# Fitting a minibinder to a plasmid stabilization protein

How do you cover a greasy patch ringed by positive charge? On this plasmid stabilization protein from Novosphingobium, Phe64 and Leu65 lie on an exposed strand amid arginines, so a binder must reconcile hydrophobic packing, backbone hydrogen bonds and charge.

The target: MTFRIERADAARDDLLQIWETIAVEDEATADRQVQRIAEAMTVLADHPRIGPSRDDLRLGLRAFLRTPYLIFYDVDDDSRVVRIVRVIDARRDLEAEFGS

The starting 88-residue binder: MKTLEELFNEMVEEMKGADEEEAERIANKYWDKFVKLVLEQYFDDDDDDDDDLYLYSELEPDEENGGYIYDLKLYSDDISISLTAYIR

Folding the sequences together gives this model.
Amino acid sequence: MTFRIERADAARDDLLQIWETIAVEDEATADRQVQRIAEAMTVLADHPRIGPSRDDLRLGLRAFLRTPYLIFYDVDDDSRVVRIVRVIDARRDLEAEFGS
Amino acid sequence: MKTLEELFNEMVEEMKGADEEEAERIANKYWDKFVKLVLEQYFDDDDDDDDDLYLYSELEPDEENGGYIYDLKLYSDDISISLTAYIR
């Protein structure tokens, strides 16, 4: 059973910021990296629970790592939608990003 | 320098005898540690190689035998490390 992938506004903003940071040095590399992150998200269409629960950060939140980014998402079983919530460089302080 | 398997075995020892809430807390604590380890030992920020390196984990009840099953997978086209523990 395949889930639909959606992106929250914050995740879209995260991807733009990732693109802008890399594009300072090389726009082609920035395009490629953002595309590969987007491709990593597609695994969730068939495997929405491949990453661990992160209820400790926010109820319903899940994450998995595609280096160096953590992809945070939630799953709506009723609508069969996976919503990408945030895309965060795992080397950053996650407490600051989620307020814990 | 600790290896991924050594860190995994530390988690397994800590989880022994844990109830569901404690097992989830331990799993989340060690997920953060696994992420750091992978970024330090398996990821090269200077590498032009676009190899996608993924880390997955799952903790689930072992309905047949009691306790928990924990799976950790580090995966790319070149790497496939899969660690599984049955925790009582």

All structures and outcomes here are computed, and none has been checked by experiment. Each mutant is compared with the reference, the best design so far, and replaces it only by scoring higher. Mutated residues are always the binder's, and the partners they touch are the target's.

## The second helix and the pairing strand

What comes of proline in place of Asp32 and Ser57, isoleucine in place of Leu53 and phenylalanine in place of Tyr56? Asp32 forms a salt bridge with Arg54, Leu53 hydrogen-bonds to Thr67, Tyr56 packs against Ile50 and Phe64, and Ser57 grazes residues 50–52.

Prediction: The mutant scores below the reference. The salt bridge disappears, as does binder Leu55's backbone bond to target Leu65. Proline lacks an amide hydrogen and may disturb both helix and strand.

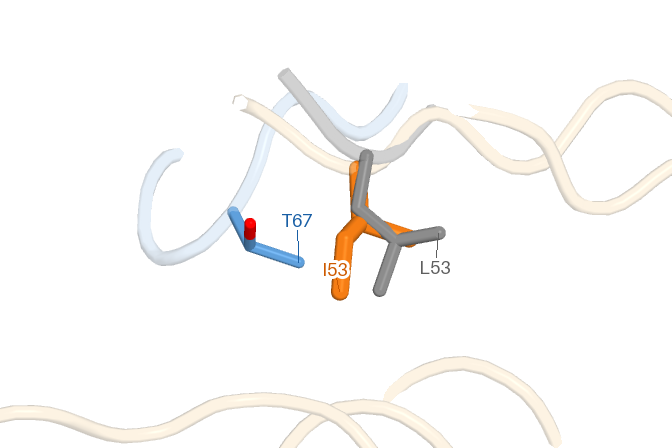
Isoleucine in place of Leu53 beside Thr67, with the old side chain gray, the new orange and the target blue. These views use one predicted model apiece and draw its polar contacts as dashes; only those that persist from model to model count as bonds in the text.

How about phenylalanine in place of Asp32 and Tyr54, leucine in place of Phe43 and glutamate in place of Asp50? Besides Asp32's bridge, Tyr54 contacts Ala40, Phe64 and Arg66, Phe43 covers Thr67 and Pro68, and Asp50 hydrogen-bonds to Gln33 and Arg36.

Prediction: Strongly deleterious. Phe54 keeps its partners, but the bridge and the Gln33 bond vanish and Leu43 hardly reaches the target. The losses probably add up.

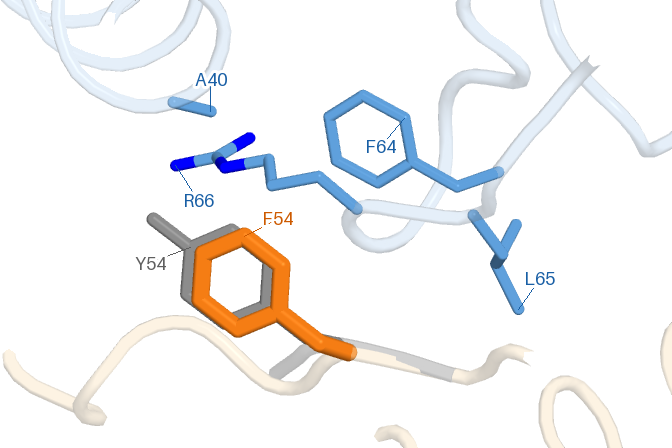
Phenylalanine in place of Tyr54, with target Ala40, Phe64, Leu65 and Arg66.

What about glutamate in place of Asp32 and Asp45, phenylalanine in place of Tyr56 and histidine in place of Ser57? The aspartates pair with Arg54 and Arg91 respectively, while the other two lie by Ile50.

Prediction: The set is computed to be unfavorable. Both bridges survive, but the longer Glu32 approaches target Asp56, a possible repulsion, and binder Trp31 loses touch with Arg54.

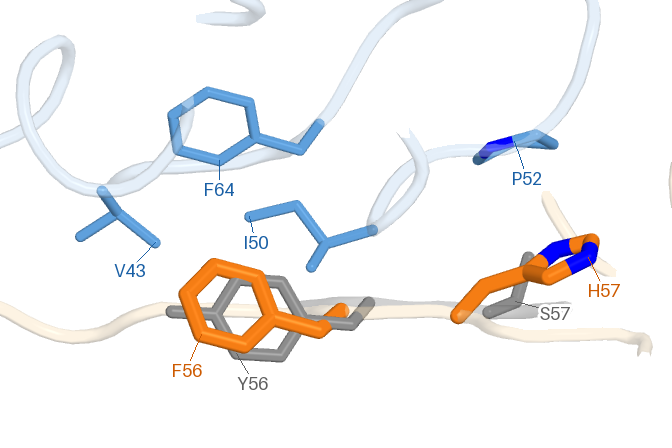
Histidine in place of Ser57 and phenylalanine in place of Tyr56, near target Ile50, Pro52 and Phe64.

What happens with leucine in place of Trp31 and arginine in place of Leu55? Trp31 spans target Pro52, Arg54, Phe64 and Leu65, and Leu55 packs and pairs backbones with Leu65.

Prediction: The mutant scores far below the reference, with no reliable docking. Shrinking one hydrophobic residue and charging the other plausibly undoes the central packing.

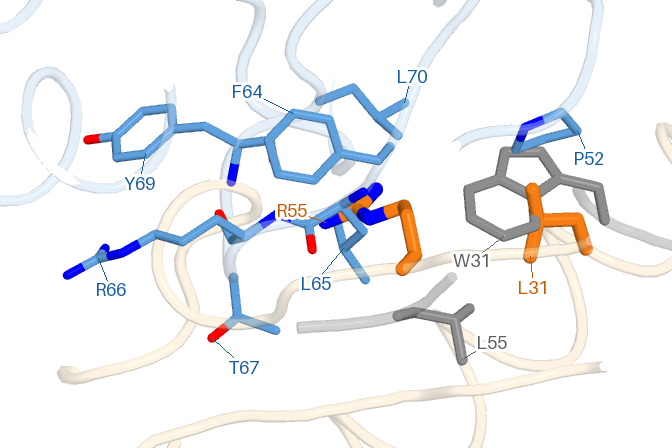
Leucine in place of Trp31 and arginine in place of Leu55, overlaid on the reference pose near target Phe64 and Leu65.

And phenylalanine in place of Trp31, with asparagine in place of Asp32? Both original residues contact Arg54, with the tryptophan also covering the hydrophobic patch.

Prediction: The pair is expected to impair binding. Phe31 reaches only target Pro52, and Asn32 offers a neutral hydrogen bond instead of a salt bridge. Either could be costly.

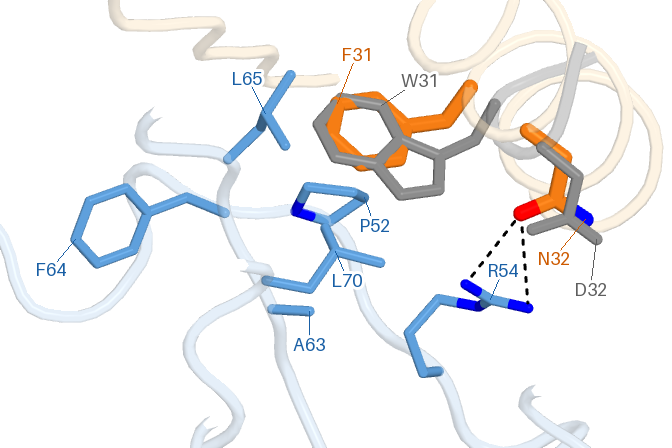
Phenylalanine in place of Trp31 and asparagine in place of Asp32, by target Pro52, Arg54 and Phe64.

## The acidic loop and the hydrophobic patch

What follows from proline in place of Asp48 and glycine in place of Ser57? Asp48 has no lasting partner, and Ser57 only brushes the target loop at Ile50.

Prediction: Beneficial, and this becomes the reference. Pro48 makes a backbone hydrogen bond to Gln33, and Gly57 pairs backbones with Ile50. A stiffer loop or a closer strand may outweigh the packing shed by binder Trp31 and Tyr54.

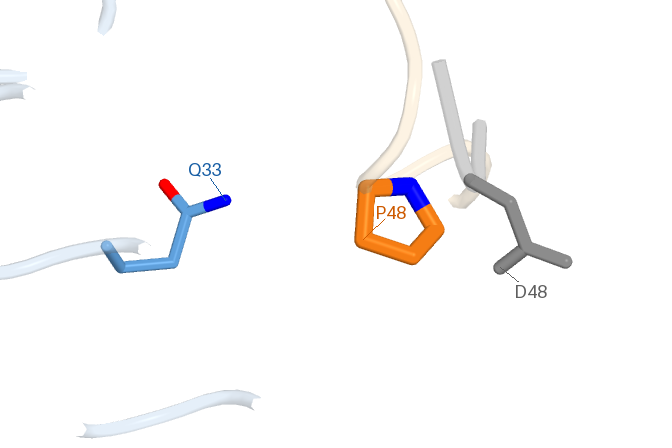
Proline in place of Asp48, beside target Gln33.

How does the binder fare with leucine in place of Trp31 and aspartate in place of Tyr54? Trp31 now rests on target Pro52, Arg54 and Phe64, and Tyr54 on Ala40 and Arg66.

Prediction: It scores far lower. Asp54 gains a salt bridge to Arg66 but leaves Ala40, Leu31 misses Phe64, and Gly57's backbone bond goes. The new charge pair apparently cannot make up for two lost rings.

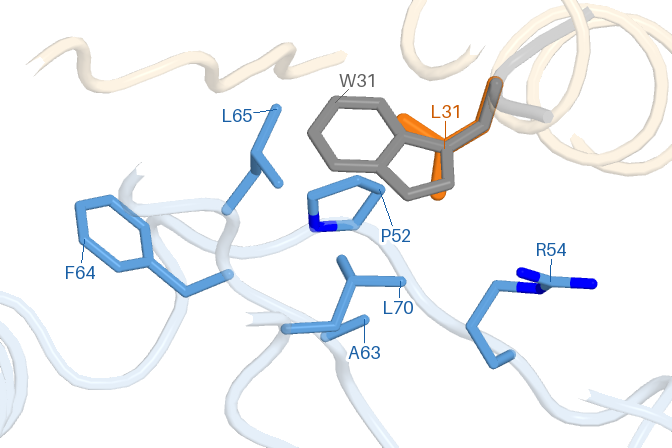
Leucine in place of Trp31, with target Pro52, Arg54 and Phe64.

What of alanine in place of Val38 and phenylalanine in place of Leu39? On the helix, Val38 meets Leu65, while Leu39 meets Thr67, Pro68 and Ala90.

Prediction: The changes are computed to be unfavorable. Ala38 scarcely touches Leu65, and Phe39 extends to Leu65 and Arg91 but leaves Thr67. Redistributing the bulk may spoil the helix's fit.

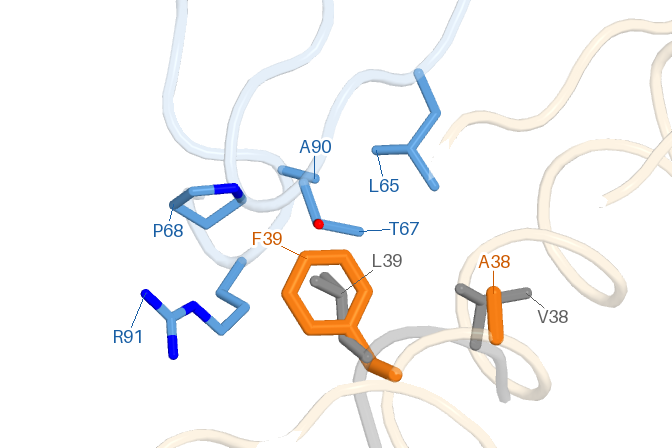
Alanine in place of Val38 and phenylalanine in place of Leu39, near target Leu65, Pro68 and Ala90.

Can the helix take glutamine in place of Glu24, serine in place of Asn28, glutamate in place of Trp31 and tyrosine in place of Asp32? Glu24 skims Ser53, Asn28 hydrogen-bonds to Asp56, and the last two flank Arg54.

Prediction: Severely deleterious, leaving no dependable pose. Removing both the indole and the neighboring salt bridge is a likely cause.

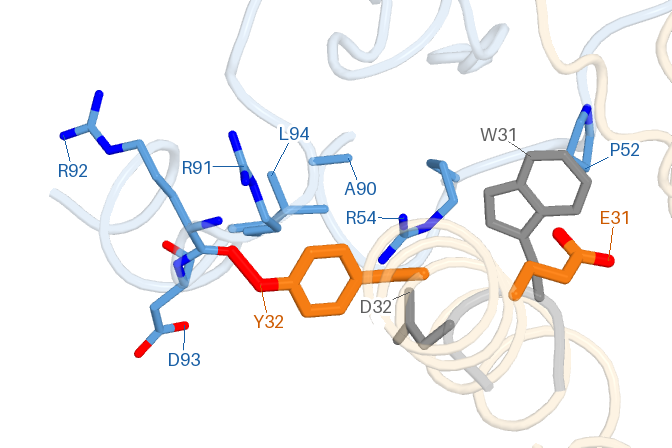
Glutamate in place of Trp31 and tyrosine in place of Asp32, with target Pro52, Arg54 and residues 90–94.

## Where the loop enters the strand

What is the effect of proline in place of Asp52 and phenylalanine in place of Tyr56? Asp52 bridges Arg36 and Arg66, and Tyr56 lies on Ile50 and Phe64.

Prediction: The mutant scores above the reference and succeeds it. Binder Pro52 packs against Arg66, Phe56 adds Val43, and binder Tyr54 regains Phe64. Better nonpolar packing may repay the lost bridges, though Phe56 also appeared in two losing mutants and cannot claim sole credit.

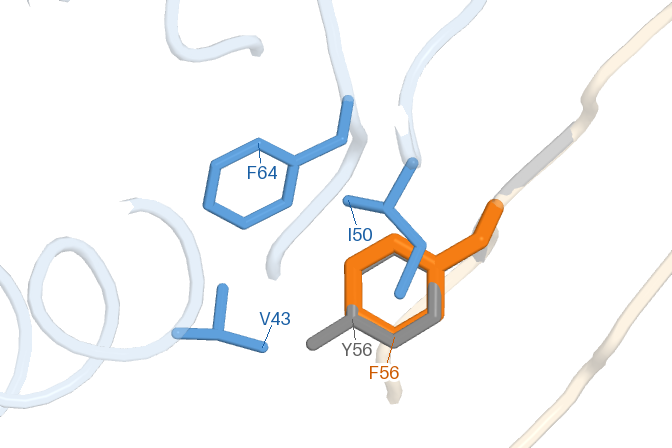
Phenylalanine in place of Tyr56, among target Val43, Ile50 and Phe64.

What about proline in place of Asn28, Asp45 and Leu53, plus asparagine in place of Glu58? Their respective contacts are a hydrogen bond to Asp56, a salt bridge to Arg91, backbone pairing with Thr67 and glancing touches on Arg49 and Ile50.

Prediction: The combination is expected to improve binding and becomes the reference. Pro53 preserves the Thr67 bonds and Asn58 hydrogen-bonds to Arg62. The Asp56 hydrogen bond, Arg91 bridge and Pro48's Gln33 bond go, so the gain may partly reflect a more rigid loop.

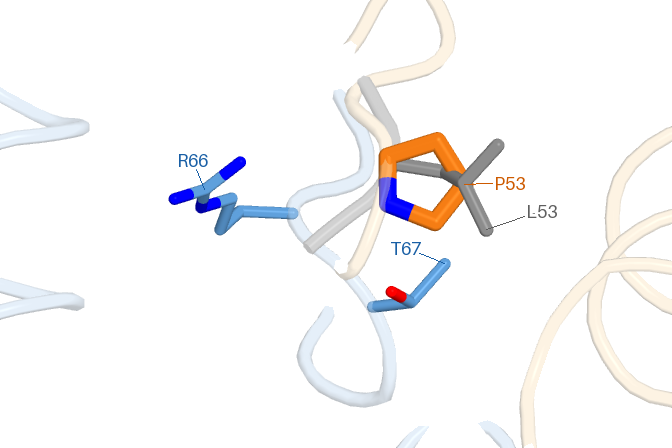
Proline in place of Leu53, next to target Arg66 and Thr67.

What changes with valine in place of Pro53 and lysine in place of Glu64? Pro53 bonds to and packs against Thr67, whereas Glu64 has no steady partner.

Prediction: Neutral, so the reference stays. Val53 loses the packing but retains the hydrogen bonds, and Lys64 remains unengaged. Backbone seems to matter more than side chain at binder position 53.

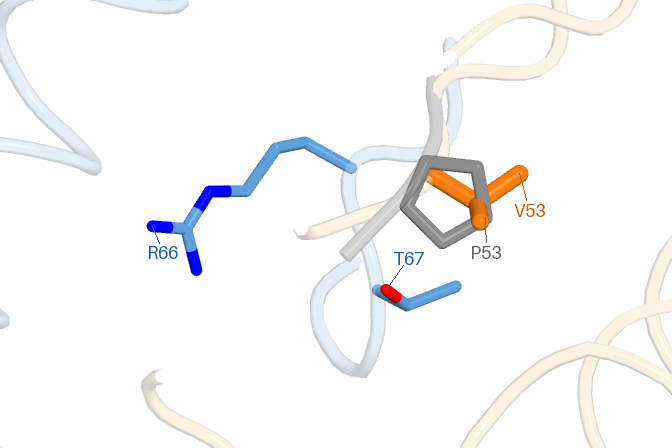
Valine in place of Pro53, by target Arg66 and Thr67.

## Along the strand and its flanks

How about tyrosine in place of Trp31 and Leu55, alanine in place of Phe43 and aspartate in place of Gly57? Trp31 covers Phe64 and its neighbors, Phe43 covers Thr67 and Pro68, and Leu55 and Gly57 pair with Leu65 and Ile50.

Prediction: The mutant falls far below the reference and finds no convincing pose. With four contact points altered, no single cause can be assigned.

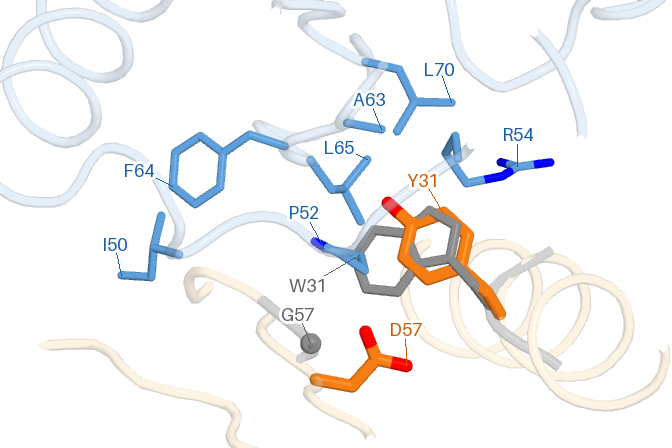
Tyrosine in place of Trp31 and aspartate in place of Gly57, near target Ile50, Pro52 and Phe64.

What happens with tyrosine in place of Pro52 and glutamine in place of Gly57? These make backbone hydrogen bonds to Arg66 and Ile50, respectively.

Prediction: Highly unfavorable. Gln57 keeps its bond, but Tyr52 shifts to Thr67, and binder Asp49 and Asn58 lose their hydrogen bonds to Gln33 and Arg62. Added bulk may unsettle both ends of the paired segment.

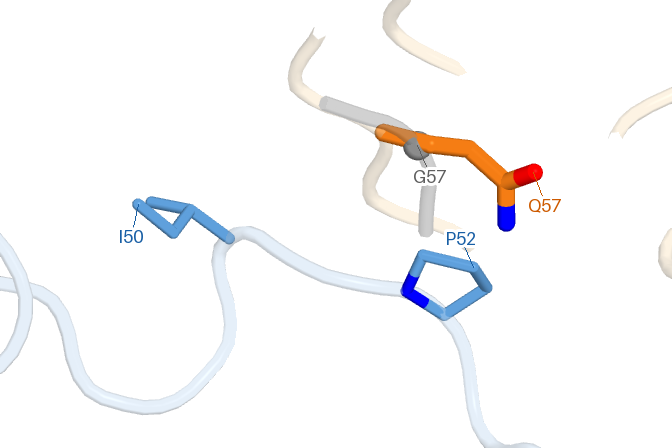
Glutamine in place of Gly57, with target Ile50 and Pro52.

What about asparagine in place of Asp49, phenylalanine in place of Tyr54, valine in place of Leu55 and threonine in place of Gly57? Asp49 now bridges Arg32 and Arg36 and bonds to Gln33, while the others line the target strand and Ile50.

Prediction: The set is expected to impair binding greatly, and no trustworthy complex emerges. Lost charge and reshaped strand packing could both contribute.

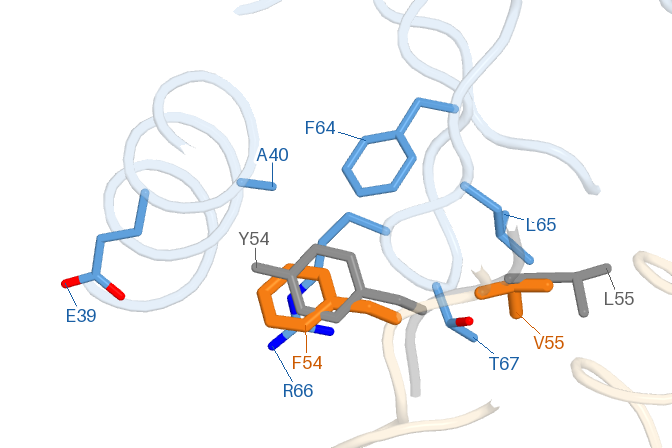
Phenylalanine in place of Tyr54 and valine in place of Leu55, near target Ala40 and residues 64–67.

What results from glutamate in place of Asp32, phenylalanine in place of Leu39, isoleucine in place of Phe43 and leucine in place of Asp49? The aspartates hold arginines, Leu39 touches Pro68 and Ala90, and Phe43 touches Thr67 and Pro68.

Prediction: The mutant scores below the reference. Phe39 adds Arg91, but Leu49 forfeits the salt bridges, Ile43 misses Pro68 and Glu32 again nears Asp56. These costs probably dominate.

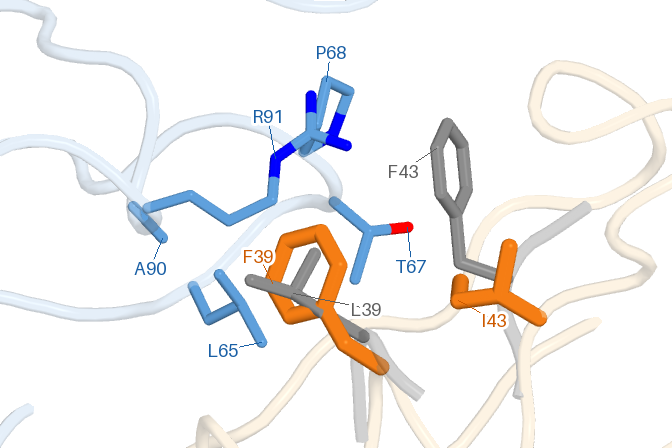
Phenylalanine in place of Leu39 and isoleucine in place of Phe43, near target Thr67, Pro68 and Arg91.

## What the site asks for

The best design carries proline at 28, 45, 48, 52 and 53, along with Phe56, Gly57 and Asn58. It scores far above the start, with a confidently predicted interface.

Its sequence: MKTLEELFNEMVEEMKGADEEEAERIAPKYWDKFVKLVLEQYFDPDDPDDDPPYLFGNLEPDEENGGYIYDLKLYSDDISISLTAYIR

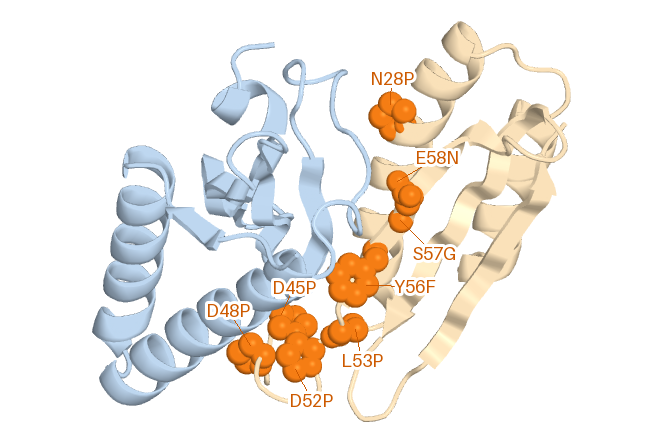
The final complex, with the target pale blue, the binder pale orange and mutated side chains as orange spheres.

Mutations always came in groups, so preferences at single positions are inferences. The predictions favor backbone pairing from binder positions 53, 55 and 57 to target Thr67, Leu65 and Ile50, with glycine at 57 and prolines in the preceding loop. They favor aromatics at binder Trp31, Tyr54 and Phe56 around target Phe64, aliphatic Val35, Val38 and Leu55 against Leu65, and Leu39 and Phe43 over Pro68. Short acids complete the rim: binder Asp32 for Arg54, and Asp49 for Arg32 and Arg36.

The predictions argue against shrinking Trp31 or Phe43, replacing Tyr54 or Leu55, adding bulk at 57, neutralizing either aspartate, or lengthening Asp32 toward the target's Asp56.